A nanobody against the small subunit of a glycerol dehydratase reactivation factor

The surface this nanobody covered was a helix and the strand beside it, with their neighboring loops, on the small subunit of a glycerol dehydratase reactivation factor from Fusobacteriaceae. Every structure and binding change I describe came from computation, and none was observed in an experiment.

The target sequence: MDNRPNITLFCSDNIDREYINEILWGIEEEEIPYLLKIVPSKEVVKENYVSGTLEIGIGVLENGDALLTTRKYDKEYIQKANIFVEKNKLRDLGSNGARLVKGLPLR

The starting nanobody, 125 residues long: QVQLQESGGGLVQAGGSLRLSCAASGRTSSIAAMGWFRKAPGKEREFVAAIIYPGGRIYYADSVKGRFAFSRDNAKNTVYLQMNSLKPEDTAVYYCVASREVLWGSVFKENIDYWGQGTQVTVSS

I number each chain sequentially, without an antibody numbering scheme. The target's helix presented charged and polar residues such as Arg17, Glu18, Asn21 and Glu28 alongside the hydrophobic Ile20 and Leu24. Its strand ran from Tyr34 to Ile38. The binder's CDR1 sat by the target's Asp13 and Arg17, CDR2 lay on the helix, and CDR3 followed the strand. Each mutant was made from the best design so far, which I call the baseline, and was compared with it. All substitutions were in the binder.

1. A note on Val102Thr: predicted binding went down sharply. Val102, in CDR3, had shared backbone hydrogen bonding with the target's Leu36 and rested against that residue. With threonine, the complex could not be placed reliably. The two side chains have nearly the same shape, so I infer that a hydroxyl was unwelcome at this hydrophobic spot. The starting design remained the baseline.

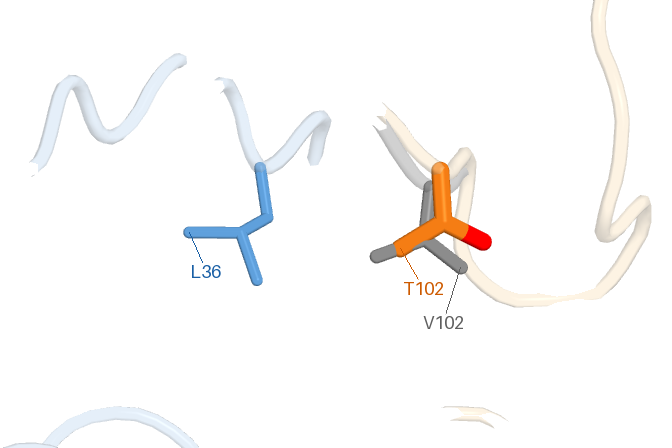
Val102Thr beside the target's Leu36, with the old side chain in gray, the new one in orange and target residues in blue. Throughout, dashed lines are the polar contacts of just the one model drawn; the text counts only contacts that most of the models share.

2. After Arg27Gly/Ser30Thr, the binder was predicted to bind more loosely. In CDR1, Arg27 had formed a salt bridge with the target's Asp13, whereas glycine made no lasting contact. Thr30 leaned on Asp13, where serine had only grazed the target's Arg17 and Ile38. The lost charge pair was the plausible cost, though the substitutions were not separated. Neither was kept.

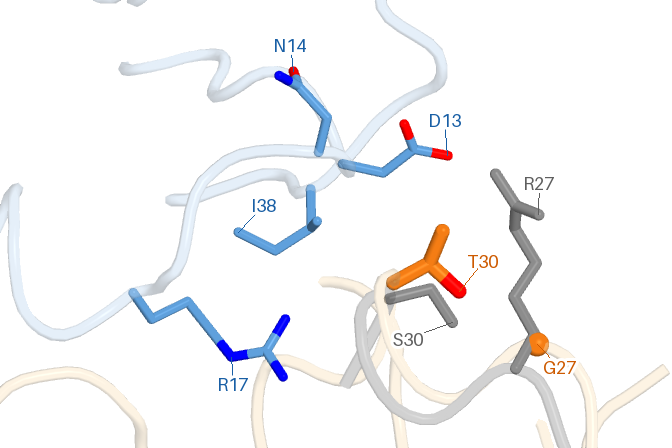
Arg27Gly/Ser30Thr near the target's Asp13, Asn14, Arg17 and Ile38.

3. Here's my read on Arg27Thr/Ser29Asp/Arg57Asn: probably a large loss in predicted affinity. No dependable binding arrangement emerged. Arg27 and the CDR2 residue Arg57 had paired with the target's Asp13 and Glu28, and Ser29 had hydrogen-bonded to Asp13 and Arg17. Removing positive charges while adding a negative one presumably suited those acidic partners poorly. The baseline stood.

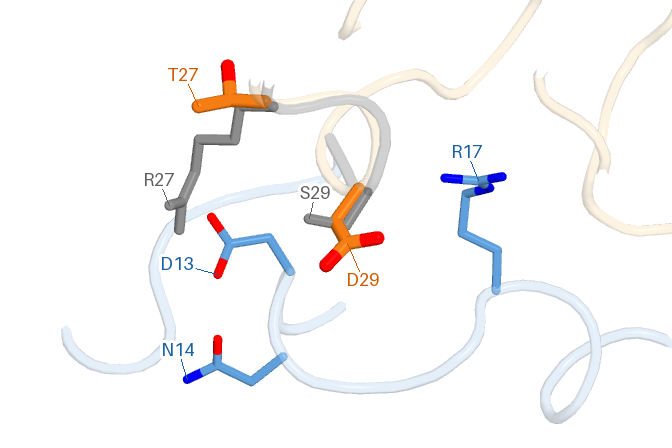
Arg27Thr and Ser29Asp, laid onto the earlier design's pose, near the target's Asp13, Asn14 and Arg17.

4. When Pro54Ala/Ser106Glu was modeled, the complex was stabilized. Pro54, in CDR2, had touched the target's Ile20, Leu24 and Leu36, and of these alanine kept only Ile20. Ser106 in CDR3 had brushed the target's Asn3, while glutamate found no steady partner. Elsewhere, the binder's Glu101 gained a salt bridge with the target's Lys37. Perhaps replacing the rigid proline let the loops settle differently, but I cannot assign the credit. Both substitutions entered the baseline.

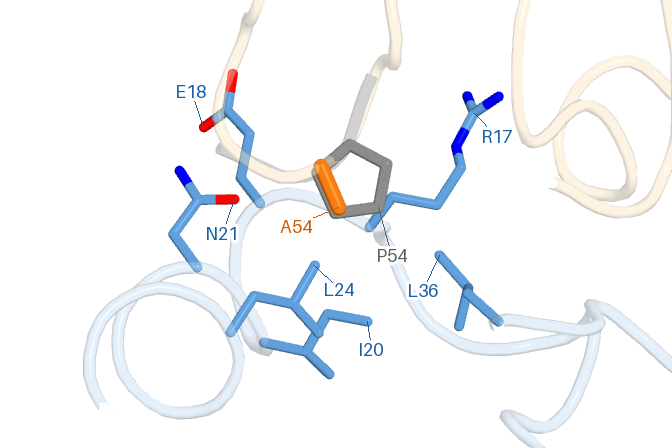
Pro54Ala among the target's Arg17, Ile20, Asn21, Leu24 and Leu36.

5. With Ser29Asp/Ser30Asp/Glu101Asp, the binder's predicted hold loosened greatly. The mutant had no trustworthy placement on the target. Both serines had been near the target's Asp13, with Ser29 hydrogen-bonded to its backbone, so aspartates there may have been repelled. Shortening Glu101 could also have strained its salt bridge with the target's Lys37. None was carried forward.

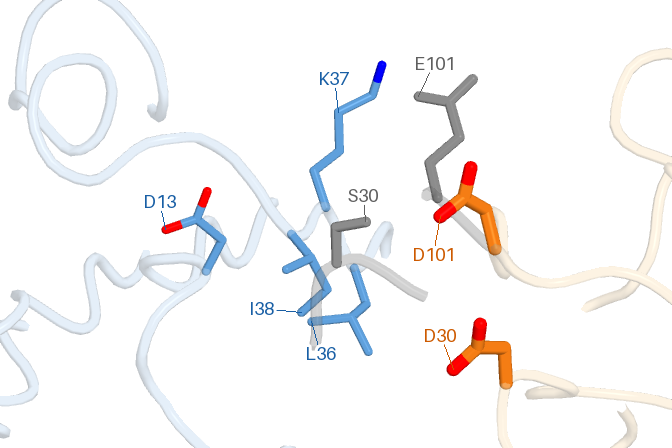
Ser30Asp and Glu101Asp with the target's Asp13, Leu36, Lys37 and Ile38.

6. For the binder in complex with the target, Glu101Asp/Leu103Asp/Glu106Gly was predicted to be strongly affinity-reducing. Its position on the target was again uncertain. Glu101 had paired with the target's Lys37, Leu103 had lain against the target's Pro5 and Leu35, and Glu106 had lacked a regular partner. A short, charged aspartate probably covered that hydrophobic patch badly, although any of these CDR3 substitutions might have contributed. The baseline was unchanged.

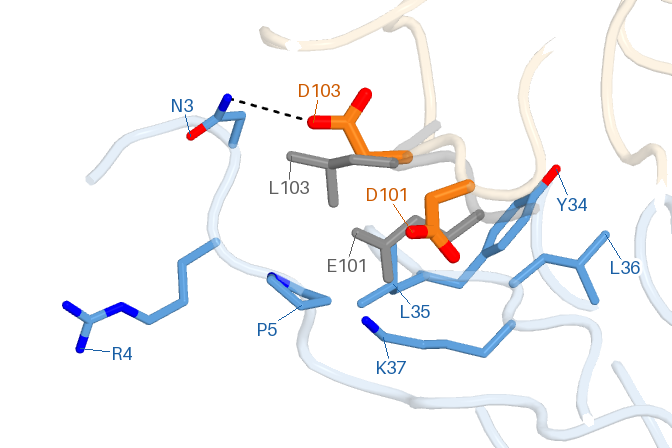
Glu101Asp and Leu103Asp near the target's Pro5, Leu35 and Lys37.

7. A note on Leu103Arg: predicted binding went up. The leucine's contacts with the target's Pro5 and Leu35 gave way to an arginine close to the target's Arg4, a like charge. Meanwhile, the backbone of the binder's Gly55 gained a hydrogen bond to the target's Trp25. The local contacts did not explain the improvement, but the substitution stood alone and so earned the credit. Arg103 joined the baseline.

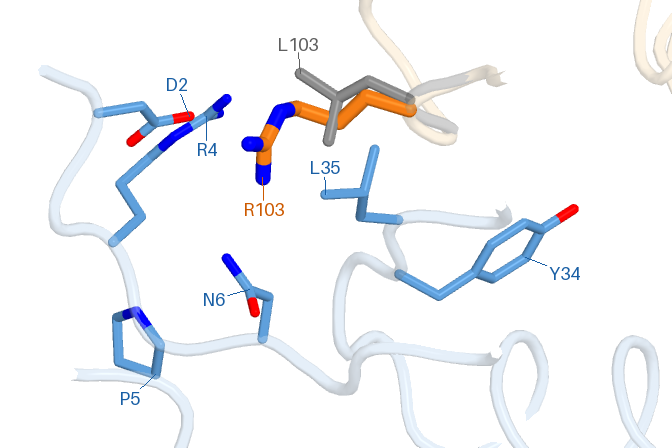
Leu103Arg near the target's Asp2, Arg4, Pro5 and Leu35.

8. After Ser30Ile/Glu101Gln, the binder was expected to bind much more loosely. Ile30 pressed against the target's Asp13 and Ile38, which serine had only skimmed. Gln101 still touched the target's Lys37 but, being neutral, lost the salt bridge. The binder's Trp104 also lost its hydrogen bond to the target's Glu28. I suspect that a greasy side chain beside an aspartate was poor compensation. The mutant was set aside.

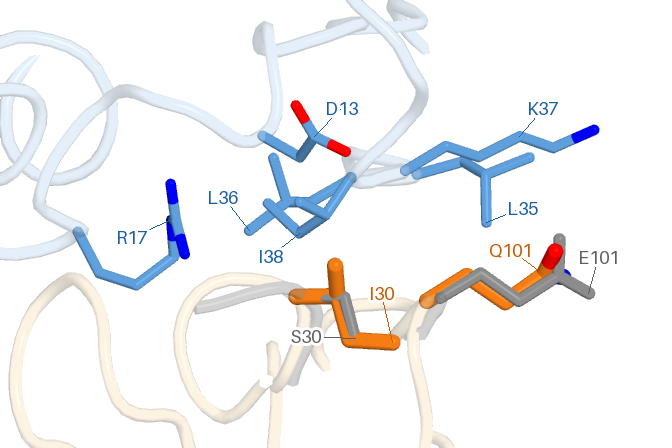
Ser30Ile/Glu101Gln with the target's Asp13, Arg17, Lys37 and Ile38.

9. Here's my read on Arg27Leu/Ser30Asp: probably a steep drop in computed affinity. Leu27 held no stable contact where arginine had paired with the target's Asp13, and Asp30 brought a negative charge close to that same residue. The hydrogen bond from the binder's Trp104 to the target's Glu28 disappeared too. Attraction at Asp13 had apparently turned into repulsion. The baseline stayed.

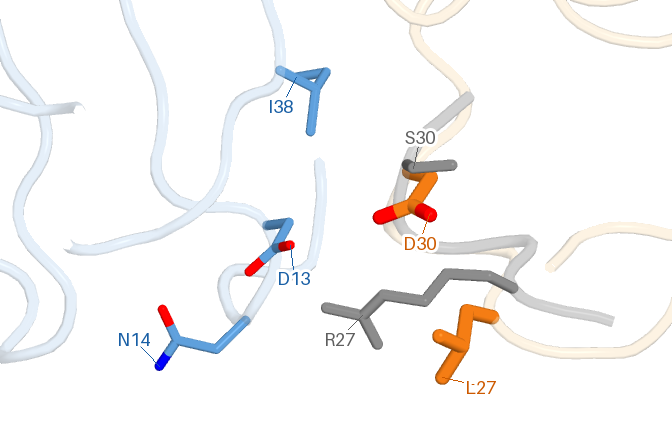
Arg27Leu/Ser30Asp near the target's Asp13, Asn14 and Ile38.

10. When Ser30His/Ile31Tyr/Trp104Tyr was modeled, the complex was destabilized. His30 moved against the target's Asp13, and Arg27's salt bridge to it was lost. Tyr31 preserved the backbone hydrogen bond to the target's Arg17. In CDR3, Tyr104 retained contact with the target's Glu28 and Tyr34, but gave up tryptophan's hydrogen bond to Glu28 and its reach to Ile32 and Pro33. Either the smaller ring or crowding in CDR1 could have been responsible. Nothing was retained.

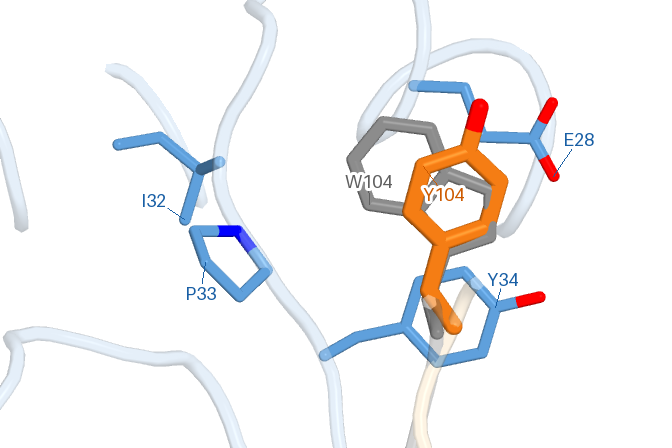
Trp104Tyr beside the target's Glu28, Ile32, Pro33 and Tyr34.

11. With Ile52Met/Tyr53Phe/Gly55Val, the binder's predicted hold tightened. In CDR2, Met52 settled against the target's Tyr34, which isoleucine had scarcely reached, and Phe53 lay on the target's Arg17 as tyrosine had. Val55 traded glycine's backbone hydrogen bonds for packing against the target's Asn21, Leu24 and Trp25. Better hydrophobic coverage seemed to outweigh those bonds and the loss of Glu101's salt bridge. All three passed into the baseline.

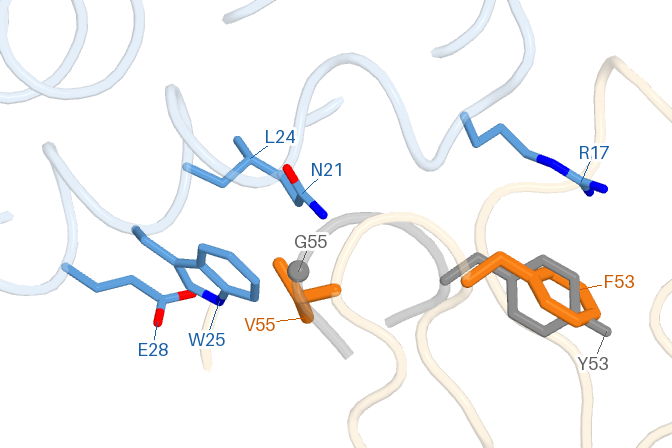
Tyr53Phe and Gly55Val against the target's Arg17, Asn21, Leu24 and Trp25.

12. For this complex, Thr28Trp/Ala54Trp was a heavily affinity-reducing change in the prediction. Trp28 kept the backbone hydrogen bond to the target's Arg17 and also lay against it. Trp54 reached beyond alanine's partners, the target's Arg17 and Ile20, to residues including Cys11, Leu36 and Ile38. However, the binder's framework Arg72 lost its salt bridge with the target's Glu18, and Ala32 and Val55 lost contacts. The added bulk may have pushed the surrounding interface out of place. The baseline held.

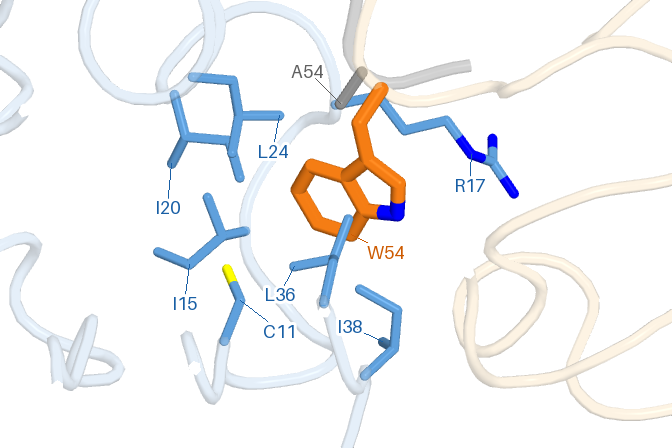
Ala54Trp among the target's Cys11, Arg17, Ile20, Leu36 and Ile38.

13. A note on Met52Ile/Val55Gly: predicted binding went down. This reversion nearly removed the contact with the target's Tyr34 and swapped valine's packing for backbone hydrogen bonds to the target's Asn21 and Trp25. Glu101's salt bridge returned, while Arg72's disappeared. Because Phe53 remained, the earlier gain probably came from Met52, Val55 or both. They stayed in the baseline.

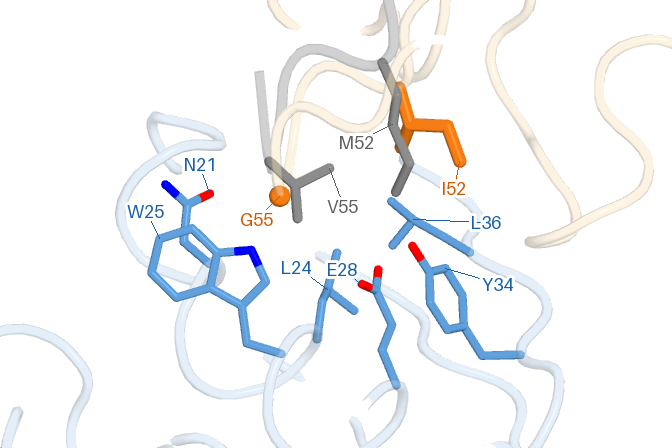
Met52Ile/Val55Gly near the target's Asn21, Leu24, Trp25 and Tyr34.

14. After Met52Ser/Glu101Ser, the binder was predicted to bind far more loosely. Ser52 fell out of contact with the target's Tyr34. Ser101 still touched the target's Lys37 but no longer Leu35, and the binder's Arg72 again lost its pairing with the target's Glu18. Both serines were probably too short to fill the space left behind. Neither was adopted.

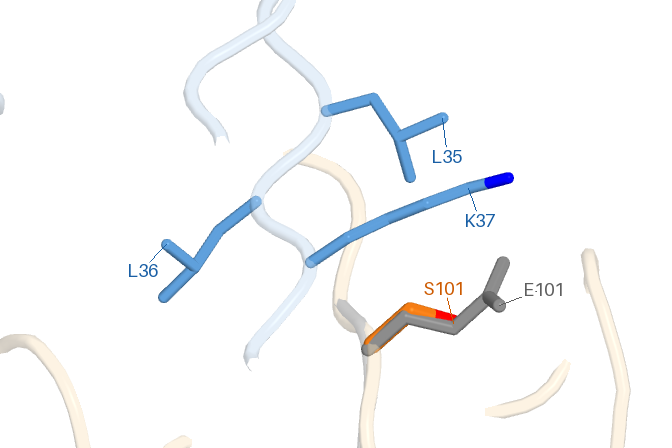
Glu101Ser beside the target's Leu35, Leu36 and Lys37.

15. Here's my read on Ser29Gly: probably no real difference in predicted affinity. Serine's hydrogen bond to the backbone of the target's Asp13 vanished, leaving glycine in only glancing contact with the target. That bond apparently contributed little, perhaps because water could replace it. The baseline kept Ser29.

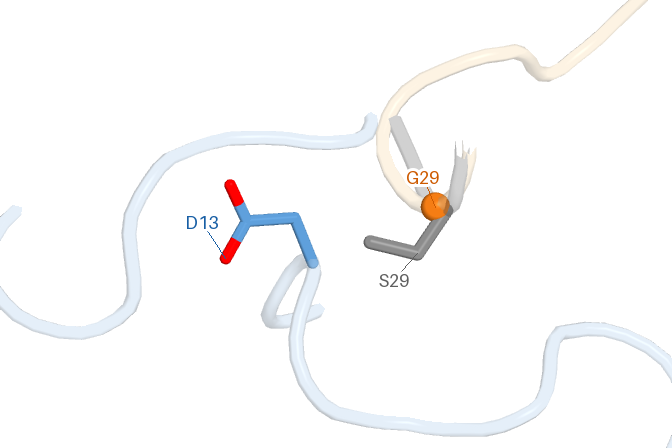
Ser29Gly next to the target's Asp13.

16. When Ile31Phe/Ala32Leu/Val55Lys was modeled, the complex was greatly destabilized. Phe31 maintained the backbone hydrogen bond to the target's Arg17, and Leu32 extended beyond the target's Ile38 to Arg17 and Leu36. Lys55 formed a salt bridge with the target's Glu28 but abandoned Asn21, Leu24 and Trp25. The binder's Met52 also came away from the target's Tyr34. The new charge pair seemingly could not offset the lost packing, though the bulkier CDR1 may have shared the blame. The mutant was dropped.

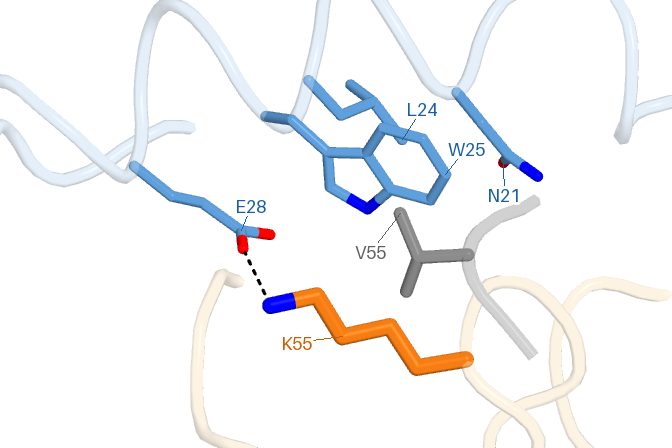
Val55Lys with the target's Asn21, Leu24, Trp25 and Glu28.

17. With Phe53Tyr, the binder's predicted hold was essentially unchanged. Either ring rested on the target's Arg17, as aromatic rings often do with arginine, so the hydroxyl seemed to matter little. Phe53 remained in the baseline.

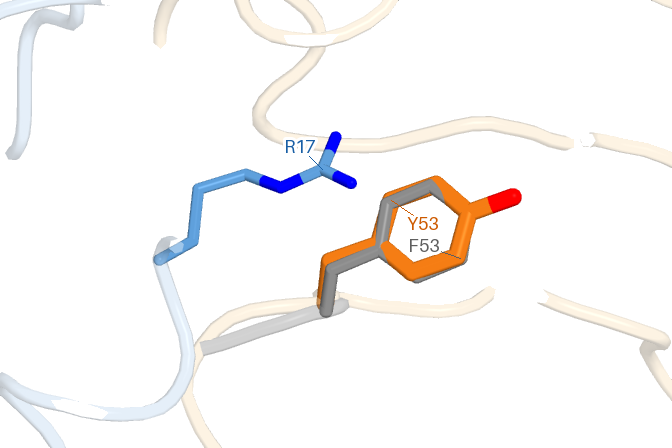
Phe53Tyr against the target's Arg17.

The best design overall was therefore mutant 11, carrying Ile52Met/Tyr53Phe/Pro54Ala/Gly55Val/Leu103Arg/Ser106Glu. It was predicted to bind far better than the starting nanobody, with a confidently modeled interface.

Its sequence: QVQLQESGGGLVQAGGSLRLSCAASGRTSSIAAMGWFRKAPGKEREFVAAIMFAVGRIYYADSVKGRFAFSRDNAKNTVYLQMNSLKPEDTAVYYCVASREVRWGEVFKENIDYWGQGTQVTVSS

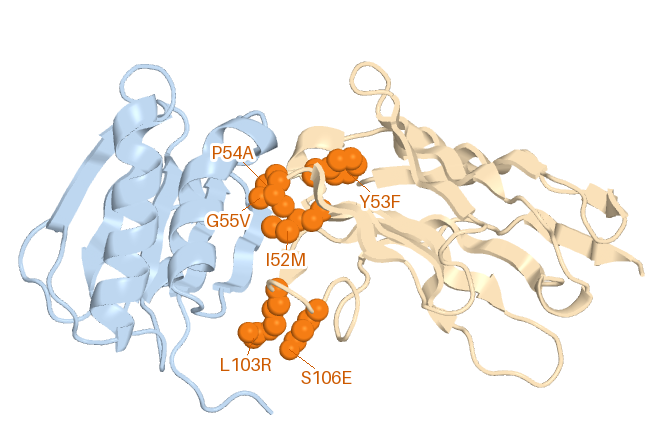
The final complex, with the target in pale blue, the binder in pale orange and side chains that differ from the start as orange spheres.

So what did this target want from a binder? Along its strand, the predictions favored a CDR3 whose backbone at Arg100, Val102 and Trp104 hydrogen-bonded to the target's Ile38, Leu36 and Tyr34. They favored nonpolar valine at 102, where even threonine was costly. Arginine beat leucine at 103 and, in the final model, lay against the target's Leu35. Glutamate at 101 and the broad tryptophan ring at 104 looked worth keeping, although they were only replaced in combination with other residues.

Over the helix and the adjoining Tyr34, the predictions favored a hydrophobic CDR2 of modest bulk: methionine at 52, either aromatic ring at 53, a small alanine at 54, and valine at 55 against the target's Leu24 and Trp25. Around that core, the binder's Arg27, Arg57 and Arg72 met the target's Asp13, Glu28 and Glu18, while CDR1's backbone held the target's Arg17.

The predictions argued against acidic residues near the target's Asp13, against removing Arg27, and against bulk at binder position 54. Every mutant that enlarged Ser30 also fared worse, though always with other substitutions present. Above all, they favored side chains that fitted without disturbing their neighbors, since extra contacts alone did not reliably improve predicted binding.